# A nanobody against a maleylpyruvate isomerase family enzyme

The surface this nanobody covers is made of helices and loops, and it mixes aromatic and aliphatic side chains with glycines, polar residues and charges. It belongs to the target, a mycothiol-dependent enzyme of the maleylpyruvate isomerase family from Actinomycetota.

Target sequence: MPGRRQTRPPLVLPRTEVLEGIESSLTRFVGLVDSLSEQEWTAPTRCEGWQVRDVAGHVAGLFADVAVGRMRGQGLPEVTARQAAERHDRTPAEVAGELARAGRLCLRVLDGYDDDAWAARAPGGFPGPLRRAVLVLWYELYLHADDVRHALRRSSEHGPGLRASVVHVAETLGLWGWGPATLKLTDLEELPIRGGGPEVTGEPLDFLLTATGRRAPELMGLDKNVNVYREVVS

Starting nanobody: QVQLQESGGGLVQPGGSLRLSCIASGRTSSILKMGWFRQVPGKERTFVSGIYWRSGSTYYVNSVKGRFTISRDRAKNTVYLQMNSLKPEDTAVYYCAALGGSLFGQYWGQGTQVTVSS

A model of the two together, with the target as the first chain:
Amino acid sequence: MPGRRQTRPPLVLPRTEVLEGIESSLTRFVGLVDSLSEQEWTAPTRCEGWQVRDVAGHVAGLFADVAVGRMRGQGLPEVTARQAAERHDRTPAEVAGELARAGRLCLRVLDGYDDDAWAARAPGGFPGPLRRAVLVLWYELYLHADDVRHALRRSSEHGPGLRASVVHVAETLGLWGWGPATLKLTDLEELPIRGGGPEVTGEPLDFLLTATGRRAPELMGLDKNVNVYREVVS
Amino acid sequence: QVQLQESGGGLVQPGGSLRLSCIASGRTSSILKMGWFRQVPGKERTFVSGIYWRSGSTYYVNSVKGRFTISRDRAKNTVYLQMNSLKPEDTAVYYCAALGGSLFGQYWGQGTQVTVSS
Repeated sequence: MPGRRQTRPPLVLPRTEVLEGIESSLTRFVGLVDSLSEQEWTAPTRCEGWQVRDVAGHVAGLFADVAVGRMRGQGLPEVTARQAAERHDRTPAEVAGELARAGRLCLRVLDGYDDDAWAARAPGGFPGPLRRAVLVLWYELYLHADDVRHALRRSSEHGPGLRASVVHVAETLGLWGWGPATLKLTDLEELPIRGGGPEVTGEPLDFLLTATGRRAPELMGLDKNVNVYREVVS
Repeated sequence: QVQLQESGGGLVQPGGSLRLSCIASGRTSSILKMGWFRQVPGKERTFVSGIYWRSGSTYYVNSVKGRFTISRDRAKNTVYLQMNSLKPEDTAVYYCAALGGSLFGQYWGQGTQVTVSS
């Protein structure tokens, strides 16, 4: 065949890595929430209009909804607002306990799927393969733990959850036409978007925060279309 | 739930124009972005153009820049794709899509056929 350029496939994380990562990130998020004082619990966050308790309540509500198969509408602002509002007056221990229980049930259900099911269309009305739906759960755990850490002026964690979150947002960007581009982020594999293209360099956390509207895209030399989350309201 | 309904497809000669419409109904207040995708039989859907719902910022794949224009009318919950200077390679089923949040909130229409042929 003549020398046509080949499209580079996107990185797909192994099922066992994602499930183990969710379990680890869940344990860490539950521990973080359970440890919070009342002053920390009510601190404002970079999620506009949300205190730490609202962020934690949303995560607990997400896992509680998924645990009973309520997949439709997750991520919509009215659903996330309901999740937070329903838990607004709960203690850190109550929310941590709910998340631990819902998270264990989610993992038990997800462990019942094999690699073929992982690649197939997700149950419960999610528009895409199961692998992508489950990766979103890991992303939610990592990103919102970082929102809490940021509100409390604590350091961000770097590791498998950050990598998974970058993989998730890169895939979402590509699906919605951003790129082509090649992410060359510190200590990560190269991640092609739409087959690869102009290089984006920098720190993976900076990229994640940029792609989720928490950091100005200009700081990485990126355009405003890099955002896959809610539009920032000034 | 958001429901999307496309219209405006058809047969057109090369160099011609078509205007696609997509009406959104249901819980539309949560839409972050709307966009158009297209699919040739046997291939994956690919992105064509998108628009941020609140700000109106637009973006396009390079192959349609300068020929296609996306716009929206928030009062009618409608997004449009004006397609000018159509080429045979634009032949595809065109799907309207909405992204409502970063996670599970992707919604799709049923598609409308565009055929560019002499």

Every structure and binding outcome here is a computed estimate, and none is measured. Each round mutates the template, meaning the best design so far. Mutated residues are always the binder's, and the residues they touch are the target's. Numbering is sequential along each chain and follows no antibody scheme.

1. Is the binder weaker or stronger with asparagine in place of Leu32 in CDR1 and isoleucine in place of Gly105 in CDR3? The starting design has no reliable placement on the target, so neither residue has contacts to describe. Weaker, the prediction says. The variant's placement is also uncertain, leaving the loss unexplained, and the template stays.

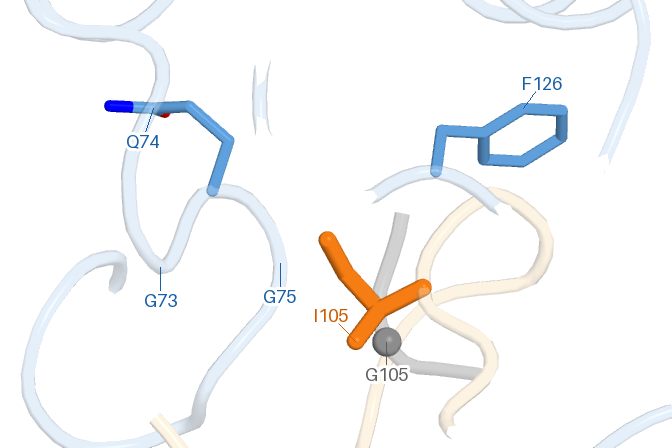
Isoleucine in place of Gly105 near target Gly73, Gln74, Gly75 and Phe126, with the old residue gray, the new orange and the target's residues blue. The close-ups each come from a single predicted structure, whose polar contacts are dashed; some don't hold up in repeat predictions, and the text doesn't count them.

2. Do lysine in place of Gly35 in CDR1 and asparagine in place of Gly101 in CDR3 make a better, worse or equivalent binder? A worse one is predicted, and both are dropped. Neither design docks convincingly, so contacts offer no reason.

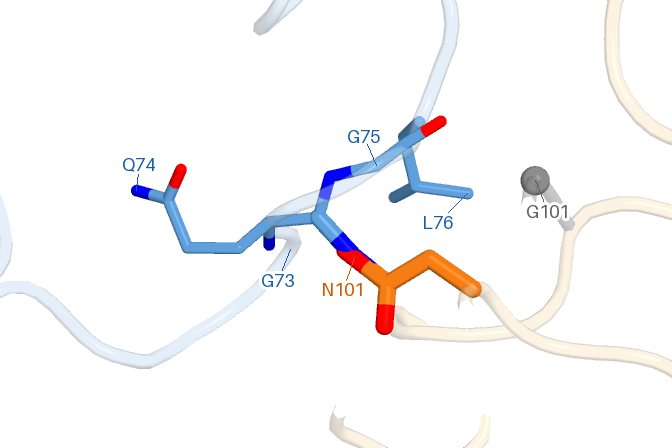
Asparagine in place of Gly101, with target residues Gly73 to Leu76.

3. With phenylalanine in place of Gln106 in CDR3, variant and template bind about equally: true or false? False; the variant is expected to bind worse and is set aside. Trading an amide for an aromatic ring leaves the interface unresolved.

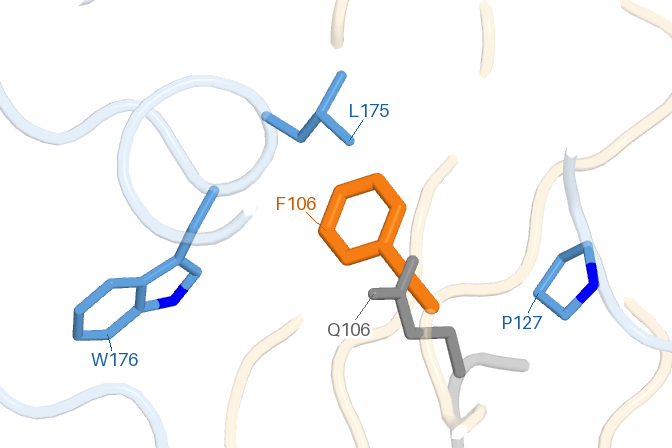
Phenylalanine in place of Gln106, with target Pro127, Leu175 and Trp176.

4. Is binding weaker or stronger with valine in place of Ala97 and threonine in place of Leu103, both in CDR3? Weaker, as modelled, so the template stands. Both new side chains branch near the backbone, but without a dependable structure the cause is unclear.

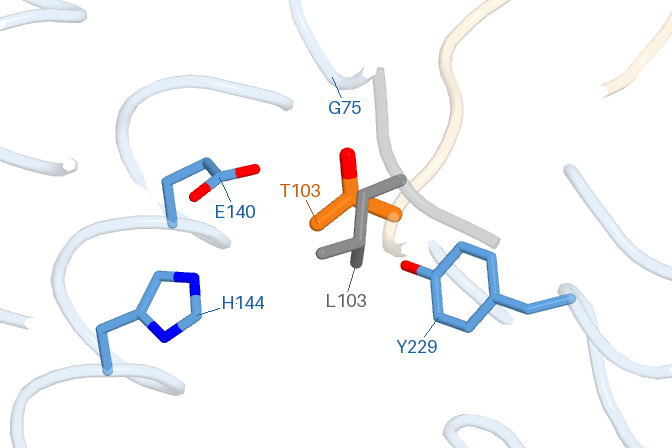
Threonine in place of Leu103, with the old binder laid onto the new pose beside target Gly75, Glu140, His144 and Tyr229.

5. Is threonine in place of Ser102 in CDR3 better, worse or equivalent? About equivalent in predicted binding. The mutation keeps the hydroxyl and adds a methyl group, the placement remains uncertain, and the template keeps its serine.

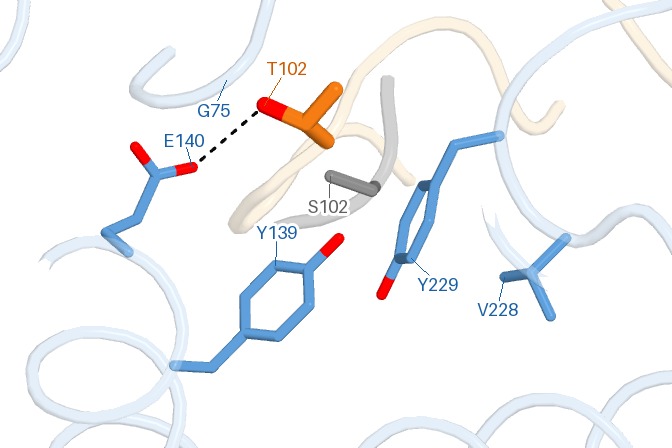
Threonine in place of Ser102, with target Gly75, Tyr139, Glu140, Val228 and Tyr229.

6. Isoleucine in place of Tyr59 in CDR2 leaves binding about the same: true or false? False; the variant is predicted to bind far better and becomes the template. The binder now takes a definite position, with Ile59 resting against target Gly177 and Asn225. A compact hydrophobic side chain probably fits beside that glycine more easily than tyrosine's long ring.

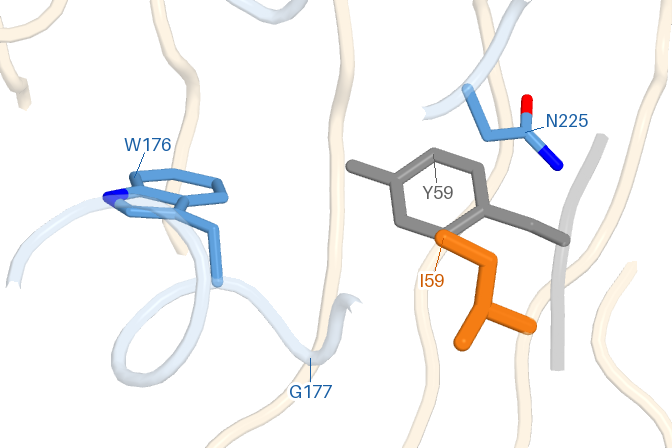
Isoleucine in place of Tyr59, with target Trp176, Gly177 and Asn225.

7. Is the binder weaker or stronger with tyrosine in place of Ser55 in CDR2 and proline in place of Gly101 in CDR3? Ser55 grazes target Glu231, while Gly101 brushes Gly75, Pro77 and Tyr229. Far weaker, by prediction, and the pair is discarded. The binder loses its settled position. Proline may restrict the loop, or tyrosine may be too bulky.

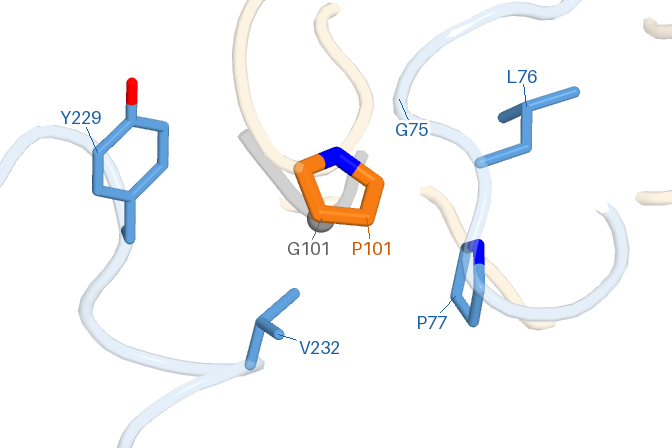
Proline in place of Gly101, with target Gly75, Leu76, Pro77 and Tyr229.

8. Are lysine in place of Gly100 and threonine in place of Tyr107, both in CDR3, better, worse or equivalent? Gly100 skims target Gly75, Leu76 and Pro77, and Tyr107 leans on Leu76. Computed binding is worse, so neither is kept. Lys100 reaches Leu76, but Thr107 has no lasting contact. Binder Gln106 gains a hydrogen bond to Trp176, while binder Ser102 loses one to Gly75 along with its packing on Tyr229, suggesting an unfavorable loop shift.

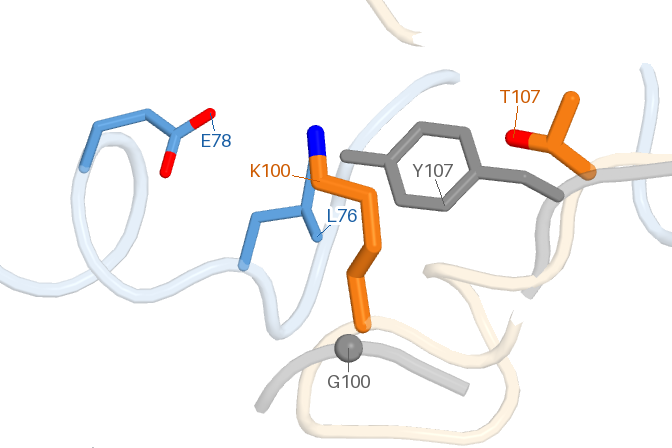
Lysine in place of Gly100 and threonine in place of Tyr107, with target Leu76 and Glu78.

9. Alanine in place of Gly100 and valine in place of Leu103 leave binding about equal: true or false? Gly100 lightly meets target Gly75 to Pro77, and Leu103 lies against Val169, Thr172 and Val228. False; predicted binding is better, and both mutations enter the template. Ala100 keeps the same light touch, Val103 meets His168 instead, and binder Leu99 leaves Val228. Valine may fit better, or alanine may steady CDR3, but their effects cannot be separated.

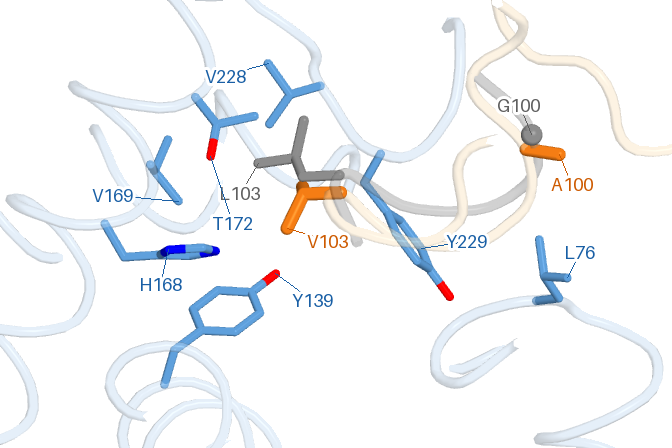
Valine in place of Leu103 and alanine in place of Gly100, with target Leu76, His168, Val169, Thr172 and Val228.

10. Is binding weaker or stronger with proline in place of both Gly35 and Gly105? The first just reaches target Trp176, the second Gln74 and Leu76. Far weaker in the model, and the template is unchanged. No reliable placement survives, perhaps because proline cannot adopt a backbone shape that one or both glycines allow.

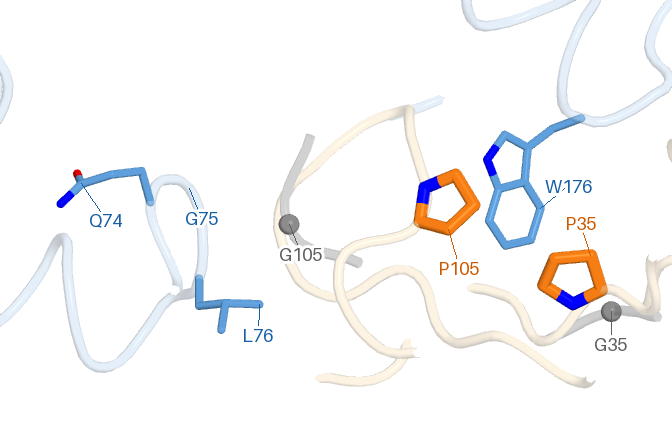
Prolines in place of Gly35 and Gly105, with the variant laid onto the earlier pose beside target Gln74, Gly75, Leu76 and Trp176.

11. Do threonine in place of Leu99 and histidine in place of Tyr107 give a better, worse or equivalent binder? These CDR3 residues press on target Trp176 and Leu76, respectively. A far worse binder is predicted, and neither is retained. Thr99 still meets Trp176, but His107 only grazes Leu76, and binder Ser57 loses its hydrogen bond to Asn225. Smaller, more polar side chains plausibly cover these hydrophobic spots less well.

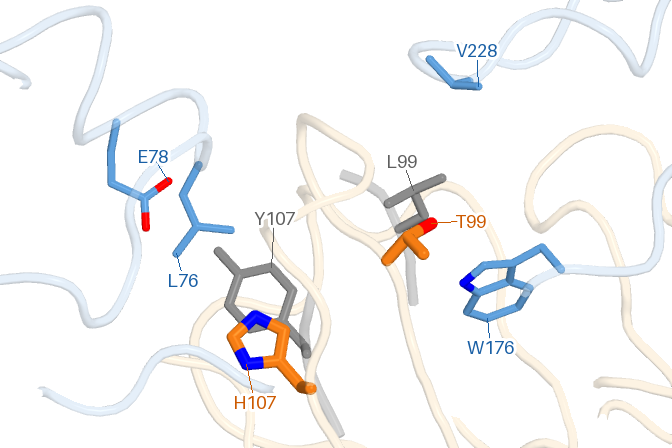
Threonine in place of Leu99 and histidine in place of Tyr107, with target Leu76, Glu78, Trp176 and Val228.

12. Arginine in place of Tyr52 in CDR2 and leucine in place of Gly105 in CDR3 make little difference: true or false? Tyr52 hydrogen-bonds to the backbone of target Asn225 and Asn227 and lies against Asn225 and Glu231; Gly105 brushes Gln74 and Leu76. False; the variant is expected to bind far better and becomes the template. Arg52 keeps the Asn227 bond and forms a salt bridge with Glu231. Leu105 nestles among Gly73, Leu76, Phe126 and Pro127. Both charge pairing and hydrophobic burial may contribute.

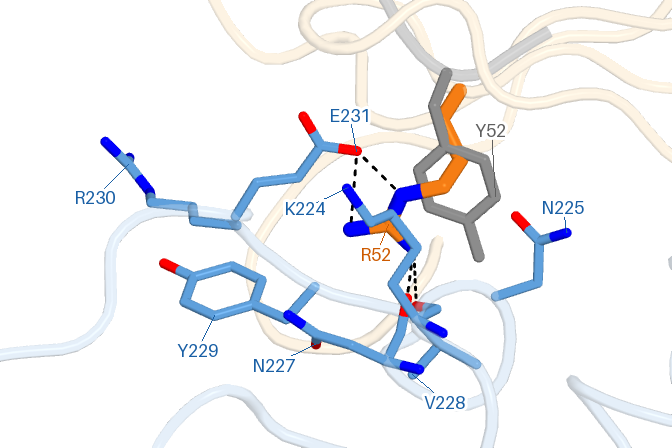
Arginine in place of Tyr52, with target residues including Asn225, Asn227 and Glu231.

13. Is the binder weaker or stronger with isoleucine in place of Met34, a CDR1 residue that hardly reaches target Trp176? Weaker, as computed, so methionine stays. Ile34 makes the same faint contact, yet the backbones of binder Val103 and Phe104 lose hydrogen bonds to target His168 and Arg132. This position usually faces a nanobody's core, so branching there may disturb CDR3 indirectly.

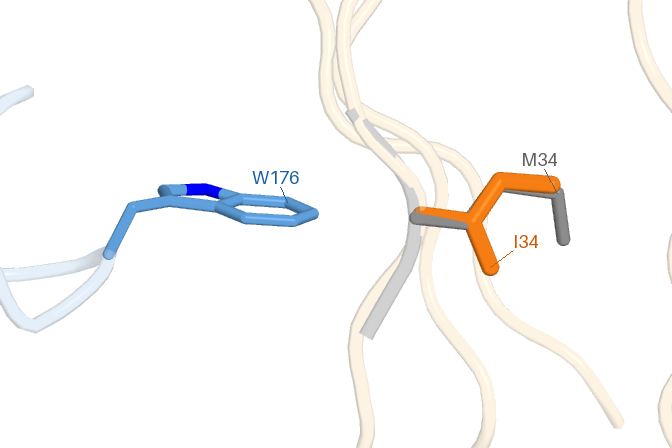
Isoleucine in place of Met34, with target Trp176.

14. Are valine in place of Leu32 in CDR1 and histidine in place of Arg54 in CDR2 better, worse or equivalent? Leu32 rests on target Tyr229 and Arg230, and Arg54 skims Glu231. Worse, by prediction, and the template holds. The new residues keep those contacts, but the CDR3 backbone bonds to target His168 and Arg132 vanish again. The cost may therefore lie away from the mutated sites.

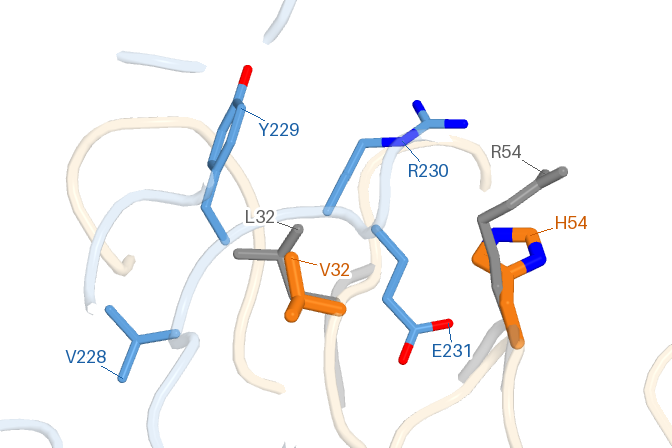
Valine in place of Leu32 and histidine in place of Arg54, with target Val228 to Glu231.

15. With phenylalanine in place of Arg52 and leucine in place of Val103, binding is about equal: true or false? Arg52 bonds to target Asn227 and Glu231; Val103 now touches Gly75, Val136, Tyr139 and Glu140, and its backbone bonds to His168. False; modelled binding is far worse, and both are rejected. Phe52 lies against Asn225 and Arg230 with no salt bridge or hydrogen bond. Leu103 gains Gln74 and Phe126 but loses Tyr139 and His168. The missing polar bonds are a likely cause, though neither mutation is tested alone.

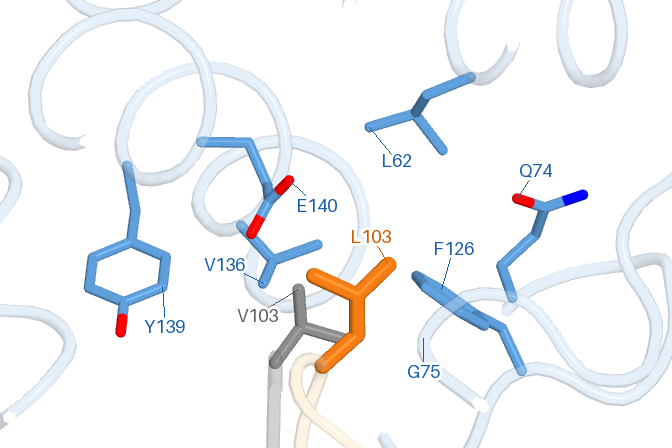
Leucine in place of Val103, with target Gln74, Gly75, Phe126, Val136, Tyr139 and Glu140.

16. Is binding weaker or stronger with threonine in place of Leu105, which sits among target Gly73, Leu76, Phe126 and Pro127? Far weaker in the prediction, so leucine remains. Thr105 keeps Leu76 and hydrogen-bonds to the backbone of Gln74 but gives up the other partners. That bond apparently cannot replace leucine's hydrophobic reach. Isoleucine here in round 1 is no clean comparison, since it comes with another mutation on an unsettled template.

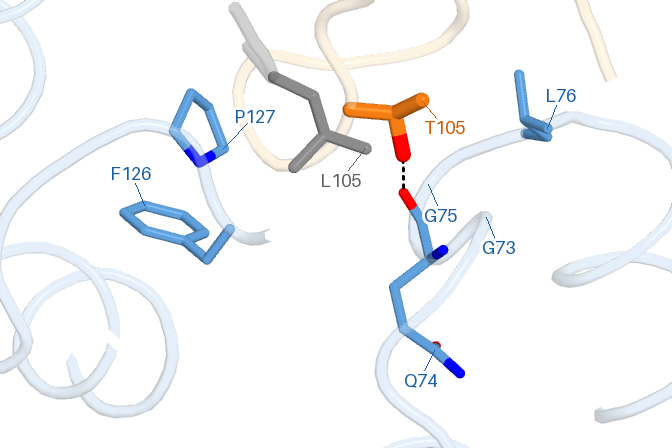
Threonine in place of Leu105, with target Gly73 to Leu76, Phe126 and Pro127.

17. Do threonine in place of Ser102 and asparagine in place of Phe104 make a better, worse or equivalent binder? In CDR3, Ser102 hydrogen-bonds to target Gly75 and touches Tyr229. Phe104 fits among Tyr139, His168, Thr172, Val228 and Tyr229, and its backbone bonds to Arg132. A far worse binder is expected, and neither is adopted. Thr102 preserves serine's contacts. Asn104 keeps Thr172 and hydrogen-bonds to His168 and Val228, but loses Arg132 and both tyrosines. Removing the ring is the likelier cause, although threonine's neutral result in round 5 comes from a different template.

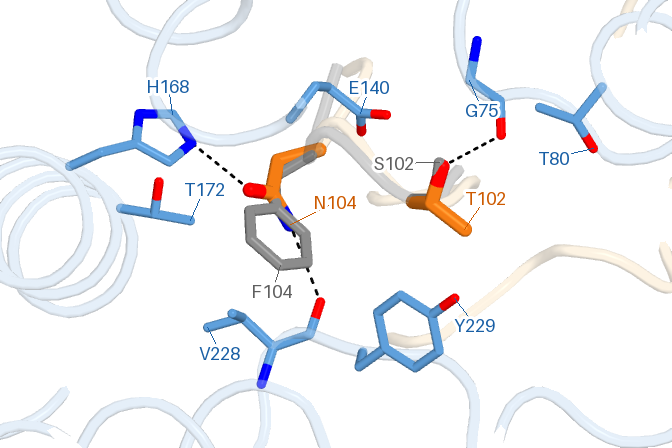
Asparagine in place of Phe104 and threonine in place of Ser102, with target Gly75, His168, Thr172, Val228 and Tyr229.

The best design is the template from round 12, carrying Arg52, Ile59, Ala100, Val103 and Leu105. It is predicted to bind far better than the start, with a confidently modelled interface.

Final nanobody: QVQLQESGGGLVQPGGSLRLSCIASGRTSSILKMGWFRQVPGKERTFVSGIRWRSGSTIYVNSVKGRFTISRDRAKNTVYLQMNSLKPEDTAVYYCAALAGSVFLQYWGQGTQVTVSS

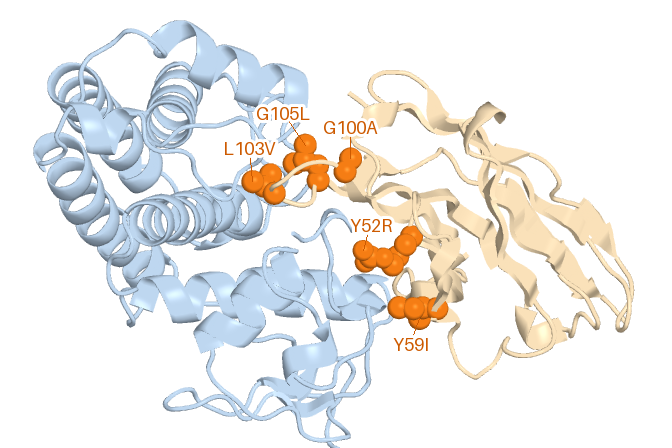
The final complex, with the target pale blue, the binder pale orange and side chains that differ from the start as orange spheres.

The predictions favor a binder whose CDR3 presents hydrophobic side chains of the right shape: leucine at 105 against target Leu76, Phe126 and Pro127, an aromatic ring at 104 beside target Tyr139 and Tyr229, and probably a compact valine at 103 together with alanine at 100. Binder Ser102 supplies hydrogen bonds to target Gly75, while binder Phe37, Phe47 and Leu99 cover target Trp176.

In CDR2, they favor isoleucine at 59 beside target Gly177 and arginine at 52 to pair with target Glu231. Single mutations support Ile59 and Leu105, whereas the other preferences rest on paired mutations or contacts alone.

The predictions argue against small polar replacements at binder positions 104 and 105, and against isoleucine in place of Met34. With less certainty about individual blame, they also disfavor prolines in place of the tested glycines and smaller polar residues in place of binder Leu99 and Tyr107.